Side-chain swaps in a nanobody against a Deinococcus RelE/ParE toxin

The target was a RelE/ParE family toxin from a type II toxin-antitoxin system of Deinococcus. The site comprised its N-terminal strand, the following loop and a neighbouring helical surface. All structures and outcomes here are computed predictions, untested by experiment.

Target sequence: MPFVLYRRPNARRAAILDDLLAMADTGQQDAVNTAITMLSDLFEHGHRSSYAQKLQGLPIWELKSHARGGAKGSTRIYFYFRRNGDVVIVNAEIKAGNAPSAPLLREAALTALQDGQRS

Starting nanobody, numbered sequentially along the chain: QVQLQESGGGLVQAGGSLRLSCAASGRTFSIDAMGWFRQAPGKEREFVAAIRWSDGRTNYADSVKGRFTISRDNAKNTVYLQMNSLKPEDTAVYYCAAIVGGGGGVDELYWGQGTQVTVSS

The predicted pose of the binder on its target:
Amino acid sequence: MPFVLYRRPNARRAAILDDLLAMADTGQQDAVNTAITMLSDLFEHGHRSSYAQKLQGLPIWELKSHARGGAKGSTRIYFYFRRNGDVVIVNAEIKAGNAPSAPLLREAALTALQDGQRS
Amino acid sequence: QVQLQESGGGLVQAGGSLRLSCAASGRTFSIDAMGWFRQAPGKEREFVAAIRWSDGRTNYADSVKGRFTISRDNAKNTVYLQMNSLKPEDTAVYYCAAIVGGGGGVDELYWGQGTQVTVSS
Repeated sequence: MPFVLYRRPNARRAAILDDLLAMADTGQQDAVNTAITMLSDLFEHGHRSSYAQKLQGLPIWELKSHARGGAKGSTRIYFYFRRNGDVVIVNAEIKAGNAPSAPLLREAALTALQDGQRS
Repeated sequence: QVQLQESGGGLVQAGGSLRLSCAASGRTFSIDAMGWFRQAPGKEREFVAAIRWSDGRTNYADSVKGRFTISRDNAKNTVYLQMNSLKPEDTAVYYCAAIVGGGGGVDELYWGQGTQVTVSS
């Protein structure tokens, strides 16, 4: 089954595409390649992907690369499963430190909650 | 539903060239972006190249810059990958992928079945 892609309000494009293009615009090609590798692994293995982890206390999952520390940080993709088994890809980021990006994490969590209330 | 069909793979000598095609077909869709990925035996699938449909902006993996060119034909809903100066390490199954918007505001990511490229030394 294809992945369903979240679109921000009034956006013409999927959020994940905008986020990956922003990474490419700032020369972060390794992060883009990593994000795509993780998406492919999720497609092949589902929740058993070695990159996938459910976030405690939140209705979302993440794909997370192993960062070696340094300038680039880890690449993360936030996603969730619908009750019917659809995989919904929300957004992506590069995190240079330990702190999560509150806006993107909040966007992903709210998206998952709103989708579940409509079902 | 959208289907992606890759073609143009085959066996080629090192230093040679191949052109891959991927056509998107189906009911009521618009393409946001298309791209190419590859997977060698025993390795993870990796990004090769992508093109944004609205303005033709391209992105390439460092390993293929200067050798591969992605392009599109909007009228045919088709993306191409021109592969020049091929090396044995380019040997892989090449997959097309597309981000498309359907009716009702839903975007989806589709993957093709793959086409084999084999580069002999």

In the starting model, the binder's CDR3 paired with the target strand at Phe3 and Leu5. CDR2 faced the target's Arg13, Leu21 and Asp25, while framework residues covered the helix from Asn33 to Phe43. Each trial was compared with the baseline, the best design up to that point.

Trial 1. The CDR3 swap E108L left computed binding essentially unchanged. Glu108 had packed on the target's Pro2, whereas leucine packed on Val4. Trading one nonpolar neighbour for another apparently gained little, and the swap was not kept.

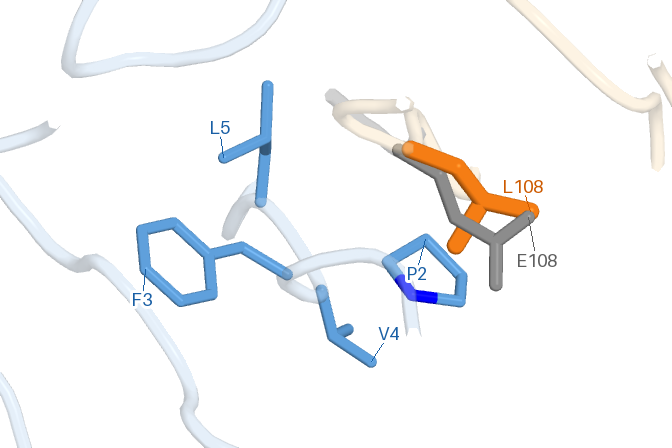
E108L beside the target's Pro2, Phe3, Val4 and Leu5, with the old side chain gray, the new one orange and target residues blue. In every panel, a dashed line is a polar contact in that particular model; the text counts only contacts that most of the models share.

Trial 2. D107T and L109V, both in CDR3, were predicted to destabilize the complex severely. Asp107 had formed a backbone hydrogen bond with the target's Leu5 and a salt bridge with Arg7, while Leu109 had paired with Phe3 and packed on Phe3 and Leu5. The variant had no reliable pose, so its contacts could not be read or the loss assigned to either swap. Both were dropped.

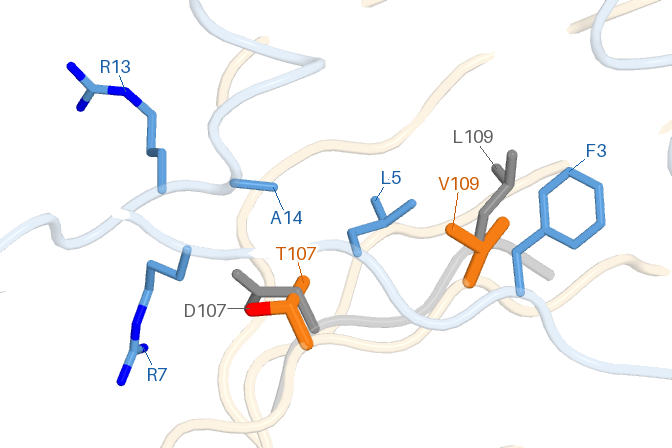
D107T and L109V with the target's Phe3, Leu5, Arg7, Arg13 and Ala14.

Trial 3. Combining D32R in CDR1 with D107Y in CDR3 put the design far behind in the prediction. Asp32 had only grazed the target's Arg7 and Leu17, and Asp107 had bridged to Arg7. Removing both acids and adding a positive charge near that arginine was plausibly unfavorable, but the model could not place the binder with confidence. The baseline stood.

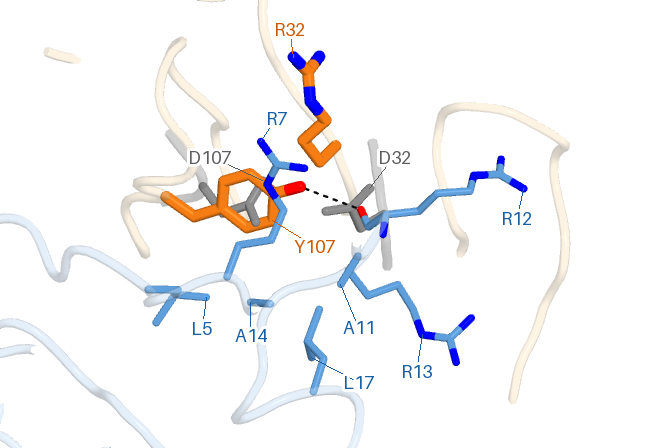
D32R and D107Y near the target's Leu5, Arg7, Arg13, Ala14 and Leu17.

Trial 4. I99V, in CDR3, came out about level in the prediction. Ile99 had packed on the target's Leu5; valine touched both Leu5 and Leu17, and the binder's Phe47 gained contact with Val32. The position seemed to tolerate a smaller branched side chain without benefiting, so isoleucine stayed.

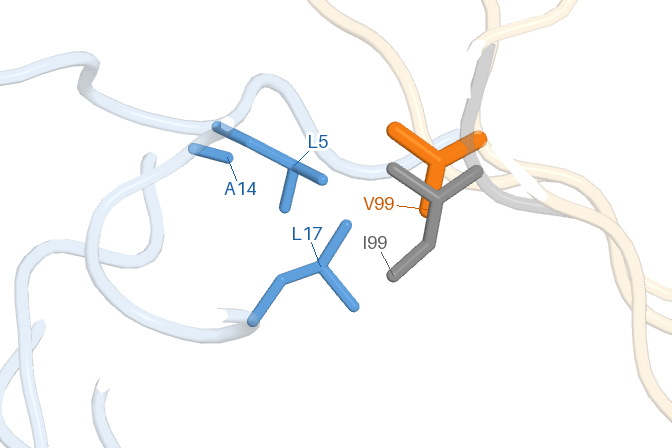
I99V with the target's Leu5, Ala14 and Leu17.

Trial 5. With L109I alone, computed binding fell sharply. Leucine had lain against the target's Phe3 and Leu5, but its isomer yielded no dependable pose. Branching next to the backbone may fit poorly here, which would also agree with the valine result in trial 2. The swap was discarded.

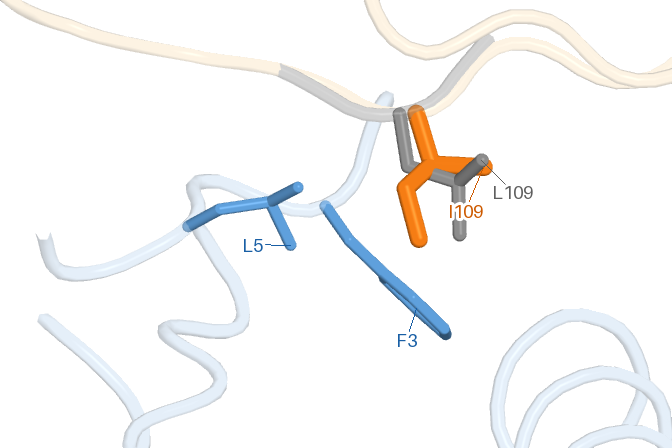
L109I next to the target's Phe3 and Leu5.

Trial 6. The CDR2 swap R52T was predicted to stabilize the complex. Arg52 had packed on the target's Leu21 but held its positive charge close to Arg13. Small, neutral threonine touched both only lightly, and the binder's Asp32 gained a salt bridge with Arg7. Relief of repulsion probably outweighed the reduced packing. This design became the baseline.

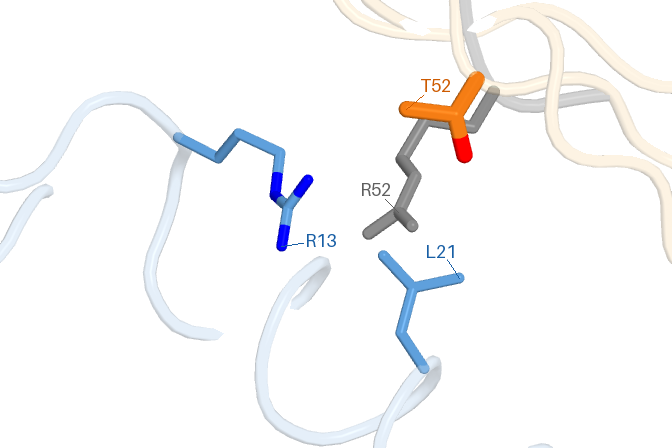
R52T with the target's Arg13 and Leu21.

Trial 7. E108L and L109W together came out ahead in the prediction. Leu108 packed on the target's Val4 as well as Pro2. Trp109 kept the backbone bond to Phe3 and the packing on Phe3 and Leu5, and also reached Ile16, Leu20, Ile36 and Leu39, although the binder's Asp32 lost its salt bridge. Because E108L had been neutral on the earlier baseline, the likelier source of the gain was the large indole filling a hydrophobic pocket between strand and helices. Both swaps were carried forward.

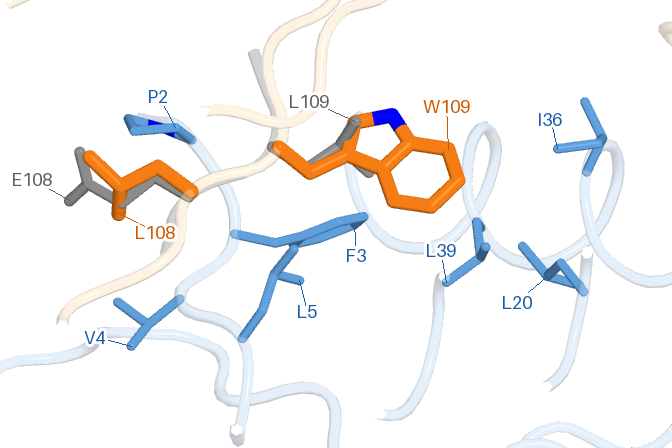
E108L and L109W among the target's Pro2, Phe3, Val4, Leu5, Leu20, Ile36 and Leu39.

Trial 8. I99M was expected to hurt considerably. Methionine packed on the target's Leu5 and Leu17, just as isoleucine did in this baseline, so the contacts did not explain the drop. A longer, more flexible chain may suit the spot less than compact isoleucine or valine. Ile99 was retained.

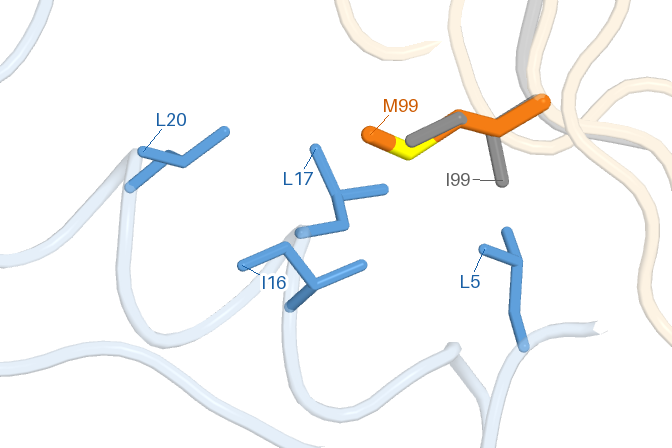
I99M with the target's Leu5, Ile16, Leu17 and Leu20.

Trial 9. Computed binding went down with N59F in CDR2. Asn59 had brushed the target's Leu21, Ala24 and Asp25, while phenylalanine packed on Leu21 and Ala24. The added nonpolar contact did not account for the decline, and the swap was set aside.

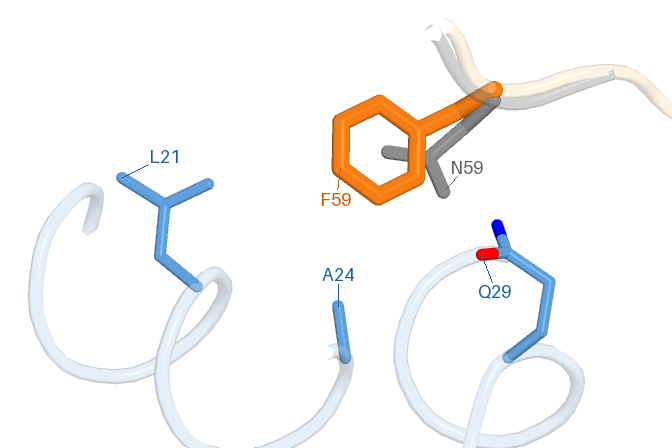
N59F near the target's Leu21, Ala24 and Gln29, with the old binder laid onto the new pose.

Trial 10. S54Q in CDR2, paired with W109F, fell well behind in the prediction. Neither residue at position 54 made lasting contact with the target. Phe109 kept its backbone bond and packing with the target's Phe3 but lost the rest of the pocket. The binder's Arg45 and Leu108 also lost some packing, and new salt bridges from Asp32 to the target's Arg7 and Asp55 to Arg13 did not compensate. The underfilled pocket was the probable cause, though neither swap was tested alone. Neither was kept.

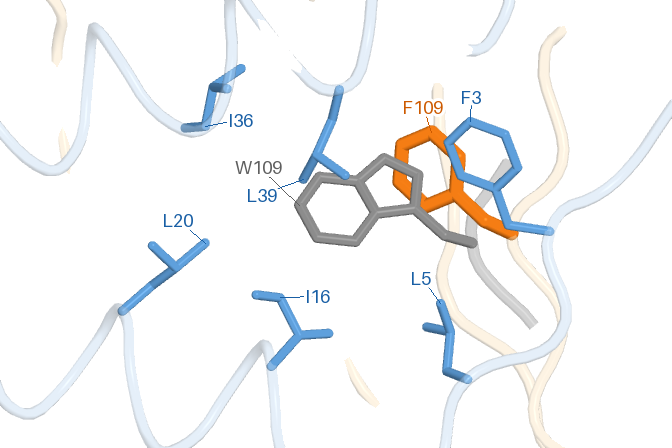
W109F with the target's Phe3, Leu5, Ile16, Leu20, Ile36 and Leu39.

Trial 11. G101R, in CDR3, raised computed binding. Glycine had scarcely touched the target's Arg7, whereas arginine packed against it despite their like charges. Arginines can stack through their flat guanidinium groups, and the binder's Asp107, also bound to Arg7, may have offset the repulsion. The swap joined the baseline.

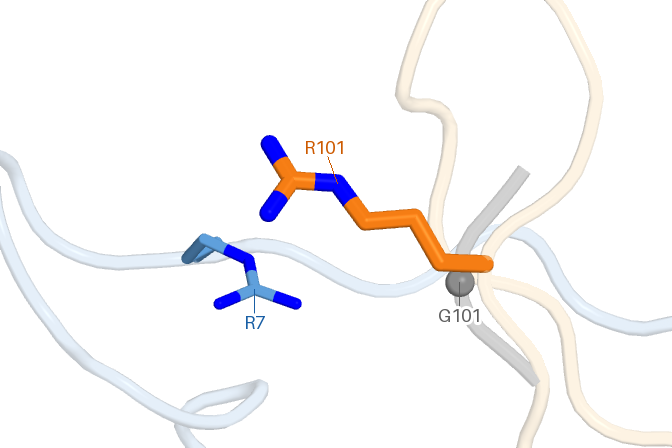
G101R beside the target's Arg7.

Trial 12. D107W was predicted to destabilize the complex. Tryptophan preserved the backbone bond to the target's Leu5 and packed on Leu5, Arg7 and Ala14, but the salt bridge to Arg7 was gone. The binder's Arg101 also left Arg7, and Trp111 lost contact with the target's Ser40. Bulk appeared a poor substitute for negative charge here, so Asp107 stayed.

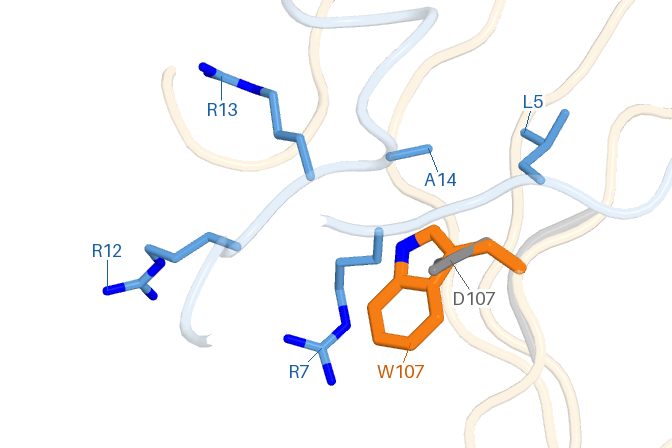
D107W with the target's Leu5, Arg7, Arg12, Arg13 and Ala14.

Trial 13. The CDR2 swap D55V came out behind in the prediction. Asp55 formed a salt bridge with the target's Arg13 in the baseline, while valine found no stable partner. CDR3 gained backbone bonds to the target's Arg7 and packing on Val4, but the binder's Ala33, Thr52 and Trp109 lost contact with Leu17, Leu21 and Ile16, respectively. The salt bridge may have held the binder against that helix. The baseline was unchanged.

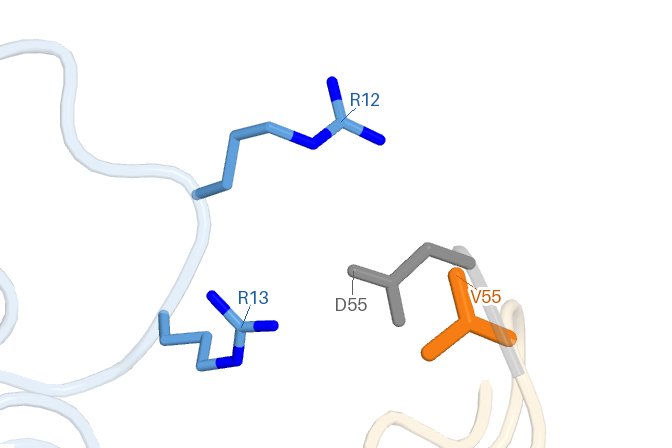
D55V near the target's Arg12 and Arg13.

Trial 14. R57E in CDR2 together with W109I lowered computed binding steeply. Arg57 had formed a salt bridge with the target's Asp25, which glutamate, being of like charge, could not replace. Ile109 still paired with the strand and packed on the target's Phe3 and Leu5, but no longer reached the helical walls of the pocket. Either loss could have contributed, and both swaps were dropped.

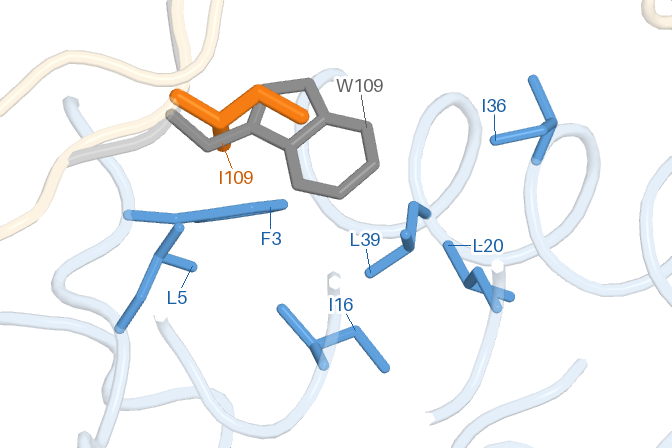
W109I with the target's Phe3, Leu5, Ile16, Leu20, Ile36 and Leu39.

Trial 15. A33F, in CDR1, was expected to hurt. Alanine and phenylalanine both packed on the target's Leu17, but with the larger residue the binder's Trp109 lost contact with Ile16. The ring may have nudged the helix away without gaining a new partner. Ala33 was retained.

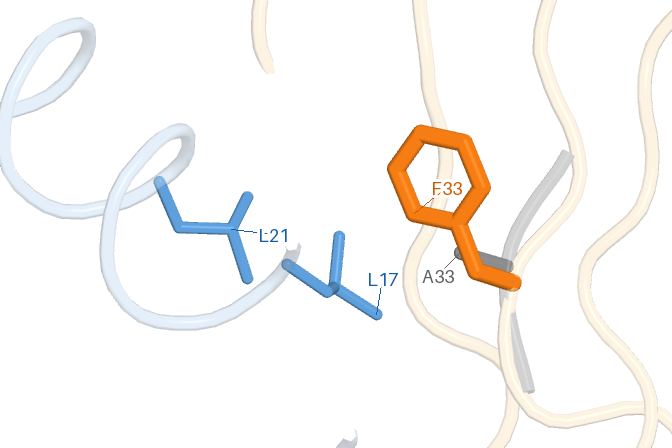
A33F beside the target's Leu17 and Leu21.

Trial 16. With D55S, computed binding went down. Serine, like valine, lost the salt bridge to the target's Arg13. CDR3 made the same new contacts as in trial 13, while the binder's Ala33, Phe47 and Thr52 lost packing on the target helices. Similar results from polar and nonpolar replacements pointed to the missing charge, and Asp55 stayed.

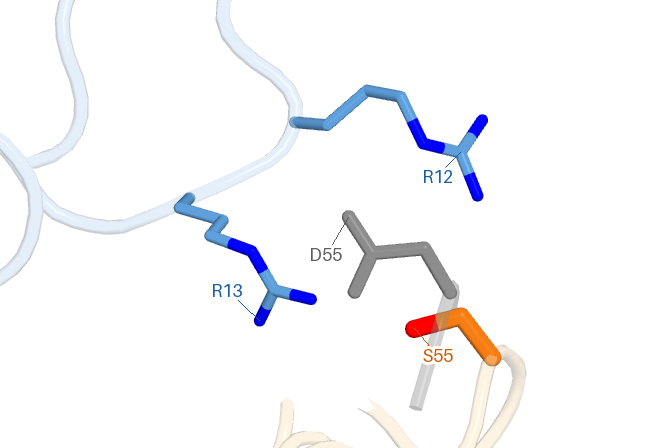
D55S near the target's Arg12 and Arg13.

The best design overall came from trial 11 and carried R52T, G101R, E108L and L109W. It came out far ahead of the start in the prediction, with a confidently modelled interface.

Final sequence: QVQLQESGGGLVQAGGSLRLSCAASGRTFSIDAMGWFRQAPGKEREFVAAITWSDGRTNYADSVKGRFTISRDNAKNTVYLQMNSLKPEDTAVYYCAAIVRGGGGVDLWYWGQGTQVTVSS

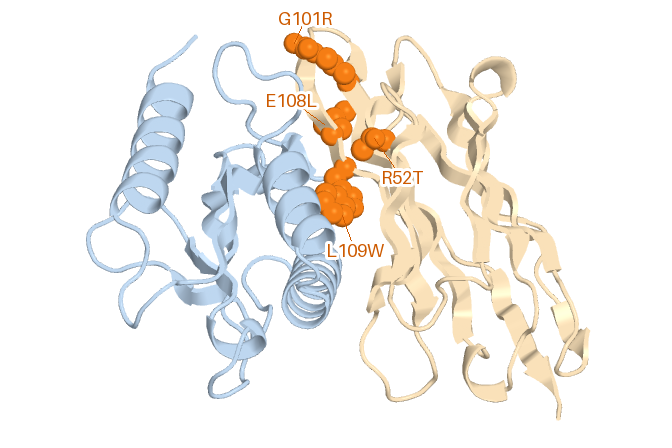
The final complex, with the target pale blue, the binder pale orange and side chains that differ from the start as orange spheres.

Against this target, the predictions favored a CDR3 that paired with the strand at Phe3 and Leu5 and placed tryptophan at binder position 109, in the pocket extending to Ile16, Leu20, Ile36 and Leu39. They favored charge partners for the target's Arg7, Arg13 and Asp25, supplied by the binder's Asp107, Asp55 and Arg57, although Arg57 was never changed alone. Arginine helped at binder position 101, where it packed on Arg7, but small, neutral threonine was preferred at 52, near Arg13. Compact side chains suited binder positions 33 and 99 against the target's Leu17, and 108 accepted glutamate or leucine. The binder's framework residues Phe37, Arg45, Phe47 and Trp111 covered the helix around the target's Ile36 but were not varied. The predictions argued against removing the acids at binder positions 55 and 107, using smaller or β-branched residues in place of Trp109, and introducing methionine at 99 or phenylalanine at 33 or 59.